# Nanobody mutations against a Variovorax monooxygenase family protein

The surface covered by this nanobody combined a helical patch with a strand and the loop leading into it. It belonged to an antibiotic biosynthesis monooxygenase family protein from Variovorax, possibly represented here by a single domain. All structures and binding outcomes below were computed, not measured.

Target sequence: MIVEVAEFRVKAEDHAEFGKALATGVEKFLSRSRGYRSHRILGGIESLGRYLLVVQWESVEDHMHGFRGGPTFADWRAIISPFFVQPPKMEHFAISDES

Starting nanobody: QVQLQESGGGLVQAGGSLRLSCAASGRTFGLGYIGWFRQAPGKEREFVAAIEWYDPSTYDADSVKGRFAISRDNAKNTVYLQMNSLKPEDTAVYYCAAQLSLSDWDSAESYNYWGQGTQVTVSS

Predicted starting complex, target first:
Amino acid sequence: MIVEVAEFRVKAEDHAEFGKALATGVEKFLSRSRGYRSHRILGGIESLGRYLLVVQWESVEDHMHGFRGGPTFADWRAIISPFFVQPPKMEHFAISDES
Amino acid sequence: QVQLQESGGGLVQAGGSLRLSCAASGRTFGLGYIGWFRQAPGKEREFVAAIEWYDPSTYDADSVKGRFAISRDNAKNTVYLQMNSLKPEDTAVYYCAAQLSLSDWDSAESYNYWGQGTQVTVSS
Repeated sequence: MIVEVAEFRVKAEDHAEFGKALATGVEKFLSRSRGYRSHRILGGIESLGRYLLVVQWESVEDHMHGFRGGPTFADWRAIISPFFVQPPKMEHFAISDES
Repeated sequence: QVQLQESGGGLVQAGGSLRLSCAASGRTFGLGYIGWFRQAPGKEREFVAAIEWYDPSTYDADSVKGRFAISRDNAKNTVYLQMNSLKPEDTAVYYCAAQLSLSDWDSAESYNYWGQGTQVTVSS
């Protein structure tokens, strides 16, 4: 299990519409990809134009090859990329807090 | 993990052209940015160009804009740097680098894997 964190920057005036677009893209495409487990969409409080998409994946390969290299990635980008004011940033994390 | 092997370096006269290749092998499924950096003797390593593995986005340093072009052939797991209108100041060791993220494309510390480098020498 790993966690993807993607940061999107959009115009502050577009924040509500982008939030809807991001949720639609997740429902239609991201959440249907092999190895998807769960997600959260975080809208910035201090910066209305900042969003984080946090996705739990079974593996980095499921995200980077399965989804990003898969057949629906272009459709995903078509929904969200018209809002971008800069390229998204994205990293993967292991969950470190276990008991 | 990911192994990177550069080729195509050499000696060329000013105004000439070279094409560098970077062959990626191993766990290539997770590649985000793949890029080229260069380092001349006594200088710090500098960003040259980067390309996203699954998207056509490319980025170039201002010092090479219009002269160098990065491209990729995913079927061959290979990234290319076409270098045209070469100048003596382009003389350096050129390194291929890869990151598994989409962090800063122009920051060497964001790159996890590095090739051994290939020498490019531009004579006047």

Numbering runs sequentially along each chain, with no antibody scheme applied. In the starting model, CDR1 and CDR2 met the helical patch: binder Phe29 lay against target Glu61 and His65, Tyr54 hydrogen-bonded to target His65, and Glu52 and Asp55 formed salt bridges with target Arg68 and Arg77, respectively. CDR3 followed the target's loop and strand from Pro87 to Glu91.

Each candidate carried a pair of nanobody mutations and was compared with the incumbent, the best design up to that point.

## Gly30Ile/Leu102Ser

With Gly30Ile/Leu102Ser, the modelled interface deteriorated. In CDR1, Gly30 had only grazed target Met64, whereas isoleucine rested against target Val60. In CDR3, Ser102 kept leucine's contact and backbone hydrogen bond with target Met90. Binder Tyr54 also gained contact with target Met64. No lost contact explained the result, although a small polar serine may cover methionine less well than leucine does.

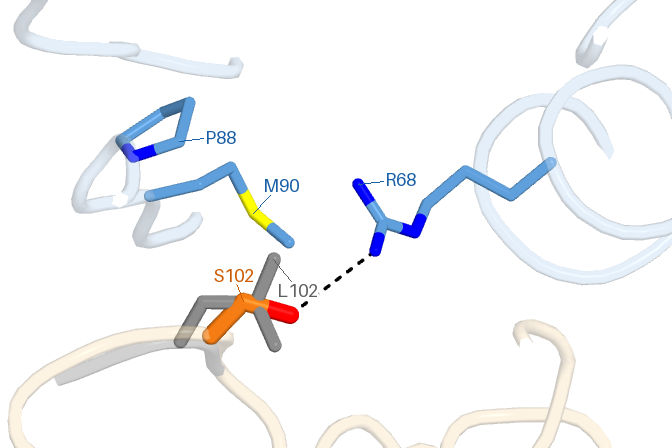
Leu102Ser near target Arg68, Pro88 and Met90, with the old side chain gray, the new one orange and target residues blue. The close-ups each come from a single predicted structure, whose polar contacts are dashed; the text goes by what most predictions agree on, which may be fewer bonds.

## Gly32Trp/Asp55Thr

Gly32Trp/Asp55Thr made the modelled interface deteriorate sharply, and the nanobody could not be placed reliably. Gly32 in CDR1 had sat just within reach of target Met64, where a bulky indole may not fit. Threonine in CDR2 also removed the charge that had paired with target Arg77. Either could have been responsible.

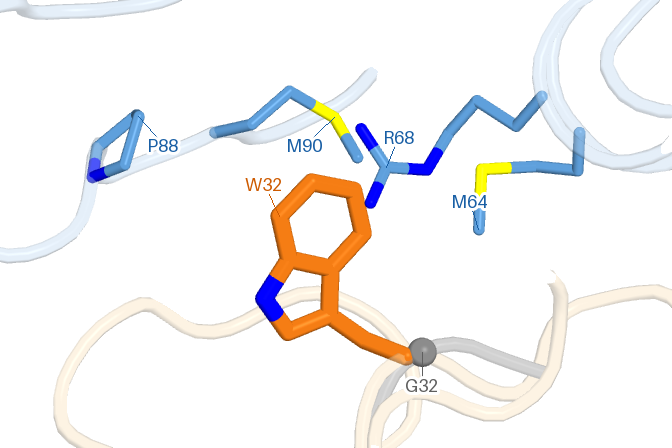
Gly32Trp beside target Met64, Arg68, Pro88 and Met90.

## Gly32Phe/Ser103Ile

The modelled interface deteriorated under Gly32Phe/Ser103Ile, again without a dependable binding geometry. A ring replaced the glycine near target Met64, and isoleucine removed the CDR3 hydroxyl that had hydrogen-bonded to target Glu91. Crowding at position 32 was a plausible cause, but so was a nonpolar group facing a carboxylate.

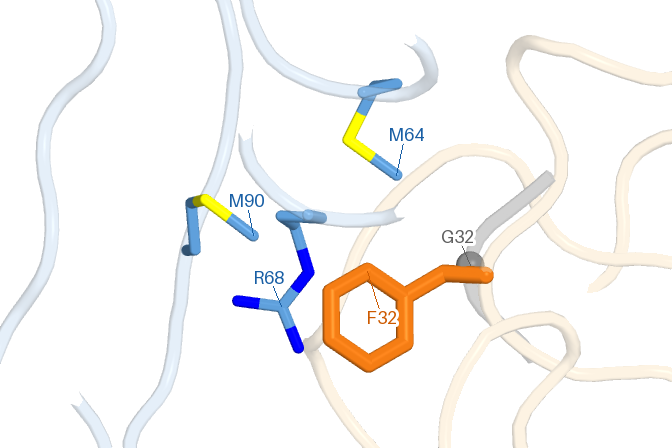
Gly32Phe with target Met64, Arg68 and Met90.

## Leu102Ser/Trp105Leu

Leu102Ser/Trp105Leu, both in CDR3, led to a deterioration of the modelled interface. Ser102 preserved the backbone bond to target Met90 and added a hydrogen bond to target Arg68. Leu105 still met target Pro87, though without the broad aromatic face that suits a proline ring. Binder Glu52 gained a salt bridge to target Arg77, while Tyr54 lost its hydrogen bond to target His65. The new polar contacts may not have repaid the reduced hydrophobic surface.

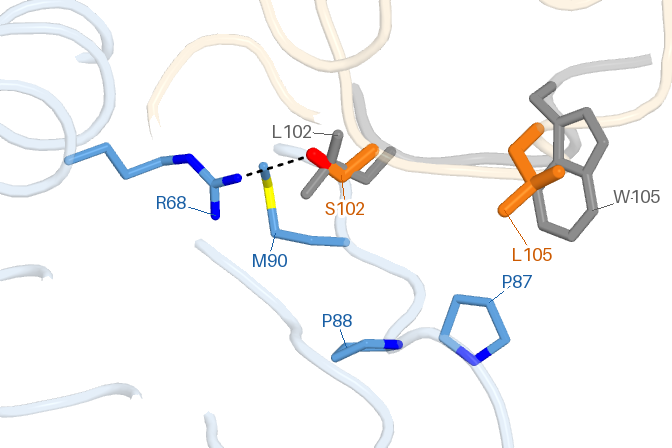
Leu102Ser and Trp105Leu alongside target Arg68, Pro87, Pro88 and Met90.

## Asp55Val/Leu102Pro

A severe deterioration of the modelled interface followed Asp55Val/Leu102Pro, leaving the nanobody's position uncertain. Valine could not replace aspartate's salt bridge to target Arg77. Proline lacks an amide hydrogen and restricts the backbone, so it may have disrupted the main-chain pairing between Leu102 and target Met90.

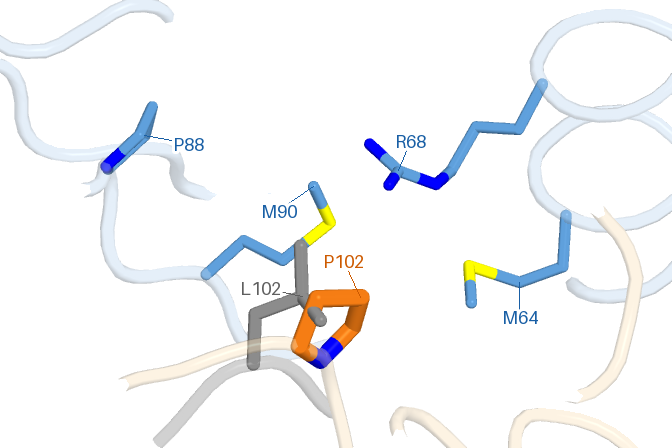
Leu102Pro among target Met64, Arg68, Pro88 and Met90.

## Ser57Gln/Ser107Asp

Ser57Gln/Ser107Asp left the modelled interface essentially unchanged. Neither position 57 in CDR2 nor position 107 in CDR3 engaged the target consistently, before or after mutation. The starting design remained the incumbent.

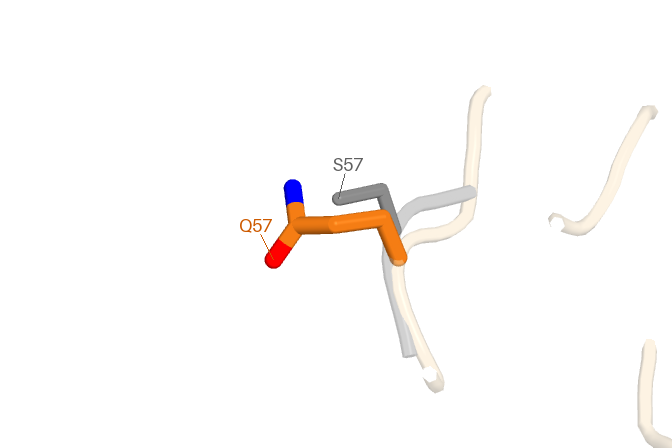
Ser57Gln, with no target residue near enough to draw.

## Phe29Lys/Leu31Ile

The modelled interface improved with Phe29Lys/Leu31Ile, and this CDR1 pair entered the incumbent. Lys29 lay against target Glu61 and His65 as phenylalanine had, bringing positive charge near the glutamate without a salt bridge. Ile31, like leucine, only brushed target Met64. Elsewhere, binder Tyr54 gained contact with target Met64, and Leu100 made a backbone hydrogen bond to target His92. A subtle reseating of the loops may explain the gain, which could not be assigned to either mutation.

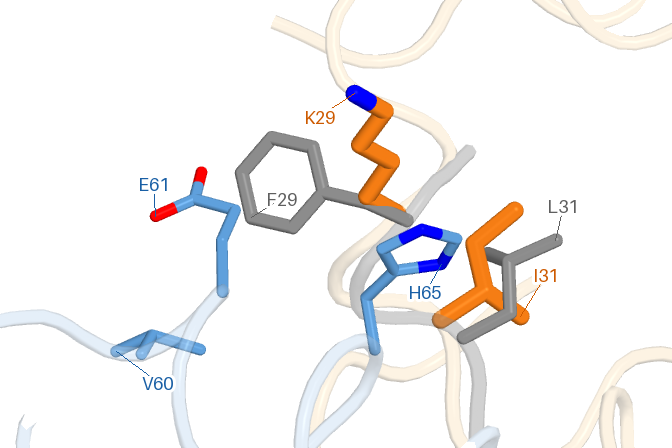
Phe29Lys and Leu31Ile, shown with target Val60, Glu61 and His65.

## Lys29Gln/Tyr59Phe

After Lys29Gln/Tyr59Phe, the modelled interface deteriorated. Gln29 retained target His65 but lost contact with Glu61. In CDR2, Phe59 settled against target Pro87, which the incumbent's tyrosine had scarcely reached. Losing the Glu61 contact may have outweighed this, although removal of the tyrosine hydroxyl could also have mattered.

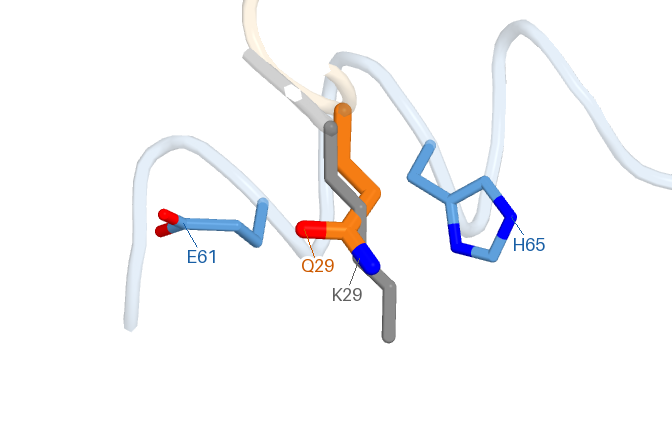
Lys29Gln next to target Glu61 and His65.

## Ile31Thr/Ala108Glu

Ile31Thr/Ala108Glu also caused the modelled interface to deteriorate. Threonine stayed at the fringe of target Met64, like isoleucine, and CDR3 position 108 had no lasting target contact as either alanine or glutamate. The contacts offered no explanation.

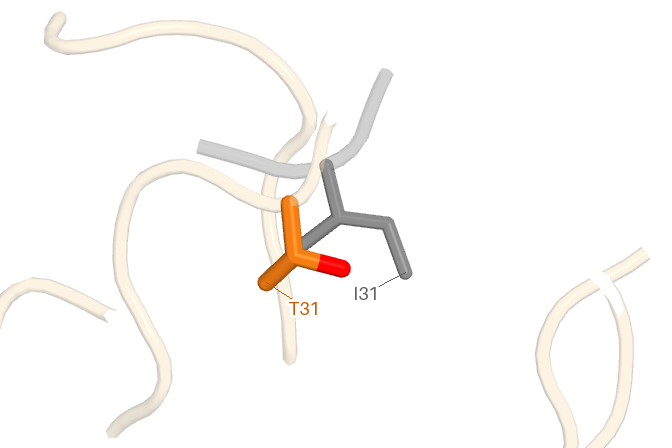
Ile31Thr, with no target residue within drawing range.

## Lys29Phe/Leu102Ser

For Lys29Phe/Leu102Ser, the modelled interface deteriorated greatly, and no trustworthy arrangement emerged. Lysine had contacted target Glu61 and His65, and leucine had lain along target Met90. Because phenylalanine had been accommodated in the starting design, suspicion fell on Ser102, common to several poorer candidates but never tested alone.

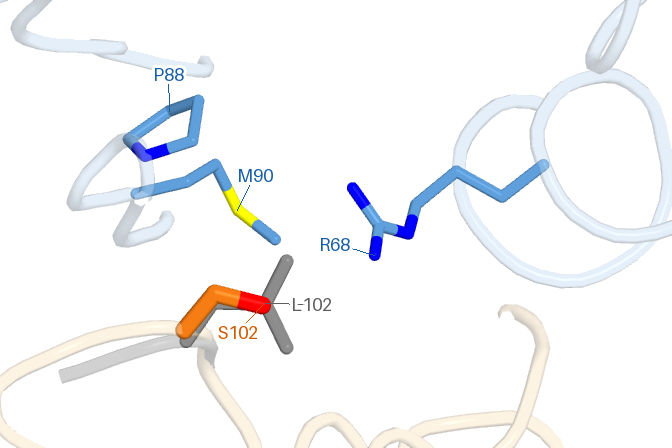
Leu102Ser in the vicinity of target Arg68, Pro88 and Met90.

## Lys29Phe/Asp55Gln

Lys29Phe/Asp55Gln improved the modelled interface and became the incumbent, with Ile31 retained. Phe29 covered target Val60 and Glu61, where lysine had met Glu61 and His65. Gln55 gave up the salt bridge to target Arg77, instead hydrogen-bonding to the backbone of target Arg68 and leaning against Phe73. A longer, neutral amide seemed well suited to this mixed polar and aromatic spot, though its contribution was not isolated.

Binder Leu102 also gained contact with target Arg68. The improvement came despite the loss of binder Arg27's salt bridge to target Glu61, Tyr54's hydrogen bond to target His65 and Leu100's backbone bond to target His92.

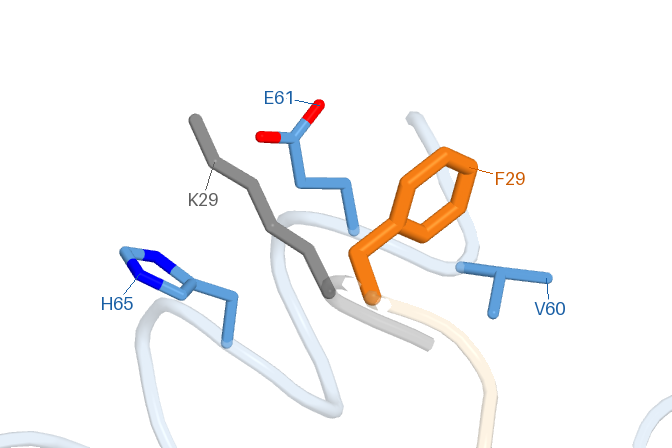
Lys29Phe with target Val60, Glu61 and His65.

## Tyr54Phe/Ser103Arg

The modelled interface deteriorated on introducing Tyr54Phe/Ser103Arg. Tyr54 in CDR2 had spanned target Met64, His65, Arg68 and Gly69, and phenylalanine let go of Arg68. Arg103 formed a salt bridge with target Glu91, which serine had only skimmed in the incumbent, and binder Leu100 regained its backbone bond to target His92. These additions may have been worth less than tyrosine's fuller coverage of the helical patch.

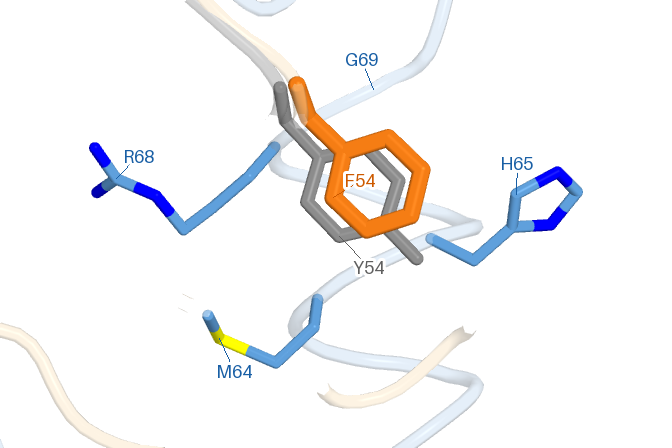
Tyr54Phe facing target Met64, His65, Arg68 and Gly69.

## Tyr54His/Leu100Ile

Tyr54His/Leu100Ile brought a deterioration in the modelled interface. The smaller His54 kept target Met64 and His65 but lost Arg68 and Gly69. In CDR3, Ile100 made a backbone hydrogen bond to target His92, which leucine had been touching only lightly. Binder Phe29 shifted from target Val60 to His65, Arg27 recovered its salt bridge to target Glu61, and Leu102 reached target Met64. Reduced coverage at position 54 again offered a likely explanation.

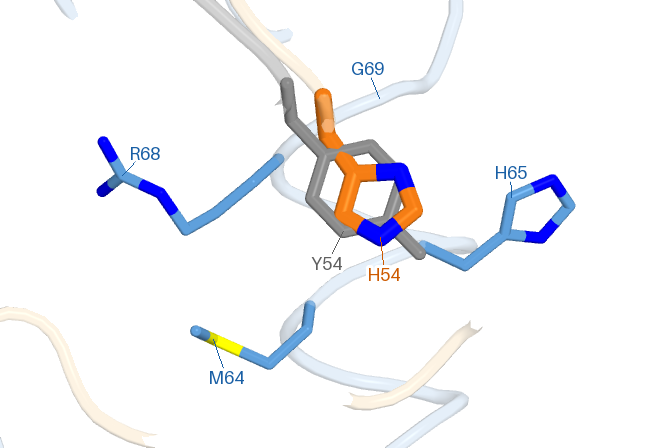
Tyr54His facing target Met64, His65, Arg68 and Gly69.

## Phe29Gly/Leu100Tyr

With Phe29Gly/Leu100Tyr, the modelled interface deteriorated. Removing the ring gave up target Val60 and left only a faint contact with Glu61. Tyr100 came near target Met64, Met90 and His92 without fitting closely against any of them. Binder Arg27 regained its salt bridge to target Glu61, but this apparently did not compensate for the uncovered surface.

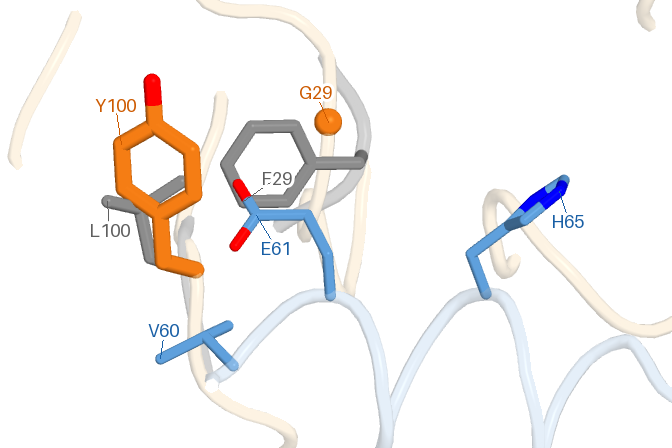
Phe29Gly and Leu100Tyr, shown with target Val60, Glu61 and His65.

## Ser57Gln/Ser101Arg

Ser57Gln/Ser101Arg improved the modelled interface, and both mutations were carried forward in the incumbent. In CDR3, Arg101 kept serine's contact with target Glu91 and added a salt bridge, matching a long cationic side chain to the carboxylate. Gln57 remained out of steady contact and had appeared in an earlier neutral pair, so arginine was the probable source of the gain.

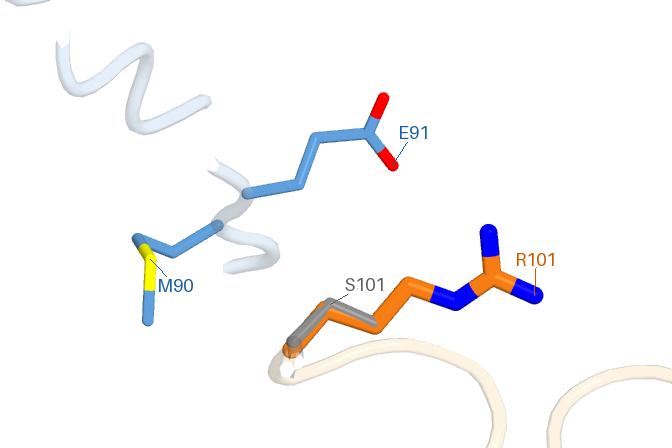
Ser101Arg beside target Met90 and Glu91.

## Phe29Lys/Gly30Ile

The modelled interface held roughly steady with Phe29Lys/Gly30Ile, and the incumbent stayed. Lys29 lay against target His65, while Ile30, replacing a glycine with only marginal contacts, took over the target Val60 and Glu61 surface vacated by phenylalanine. Binder Arg27 formed its salt bridge to target Glu61. This looked like an even exchange of coverage between neighbors.

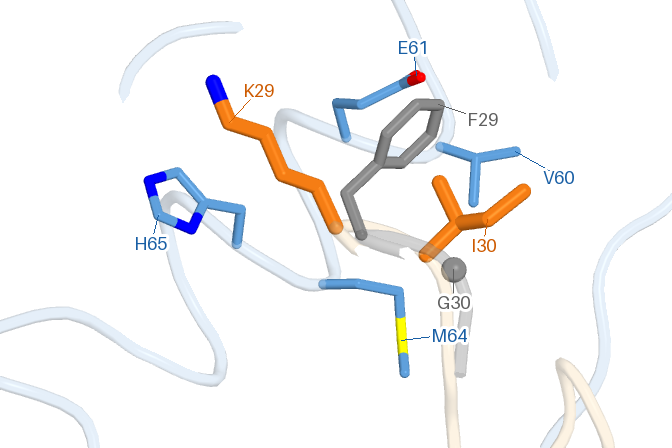
Phe29Lys and Gly30Ile near target Val60, Glu61, Met64 and His65.

## Phe29Lys/Gly32Val

Under Phe29Lys/Gly32Val, the modelled interface deteriorated steeply. Lys29 kept target Glu61 but not Val60, and Val32 pressed against target Met64, which glycine had only grazed. Binder Glu52 switched its salt bridge from target Arg68 to Arg77, Tyr54 lost target Arg68, and Leu102 gained target Pro88. Since Lys29 had been tolerated in other candidates, the likelier cause was valine wedging into a tight space and disturbing the hold on Arg68.

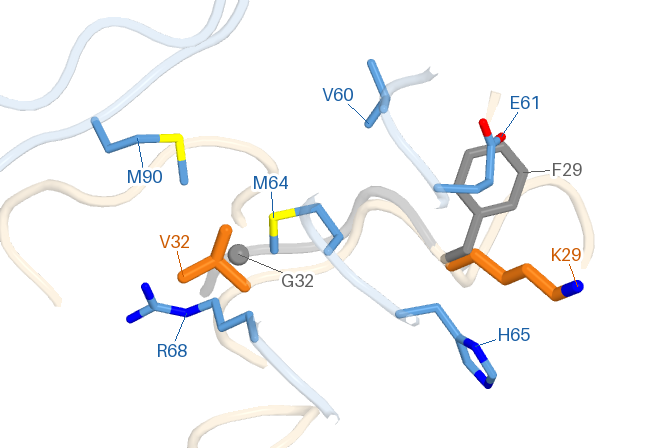
Phe29Lys and Gly32Val with target Val60, Glu61, Met64, His65, Arg68 and Met90.

## The final design

The best design overall carried Leu31Ile/Asp55Gln/Ser57Gln/Ser101Arg, with position 29 back at its original phenylalanine. Its modelled interface was much improved over the start and was predicted with confidence.

Final nanobody: QVQLQESGGGLVQAGGSLRLSCAASGRTFGIGYIGWFRQAPGKEREFVAAIEWYQPQTYDADSVKGRFAISRDNAKNTVYLQMNSLKPEDTAVYYCAAQLRLSDWDSAESYNYWGQGTQVTVSS

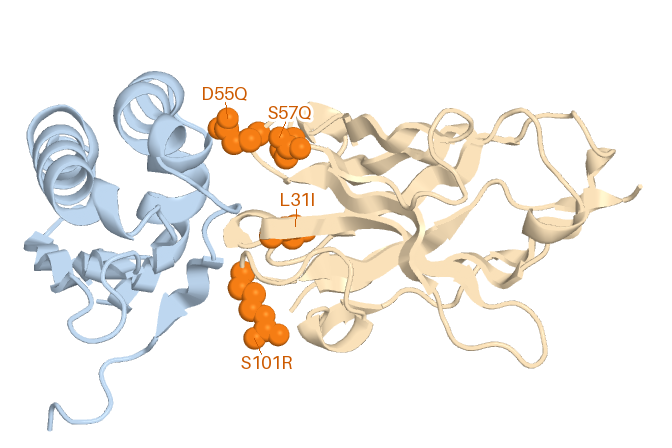
The whole final complex, with the target pale blue, the nanobody pale orange and side chains differing from the start as orange spheres.

## What the target wants from a binder

On the helical patch, the predictions favored surrounding target Arg68. Binder Glu52 supplied the opposite charge, Gln55 bonded to its backbone while touching target Phe73, and Tyr54 spread across it and target Met64, His65 and Gly69. Target Val60 and Glu61 were well served by a substantial side chain, either Phe29 or Ile30 alongside Lys29.

Along the strand and loop, the predictions favored hydrophobic Leu102 with its backbone paired to target Met90, cationic Arg101 opposite target Glu91, and aromatic Trp105 against target Pro87. Acidic Asp104, never mutated, paired with target Lys89.

The changes to avoid, all inferred from paired mutations, were enlarging binder Gly32, placing serine or proline at 102, shrinking Tyr54 and stripping the side chain from position 29. Extra hydrogen bonds or salt bridges did not guarantee better predicted binding, particularly when coverage of target Arg68 was lost.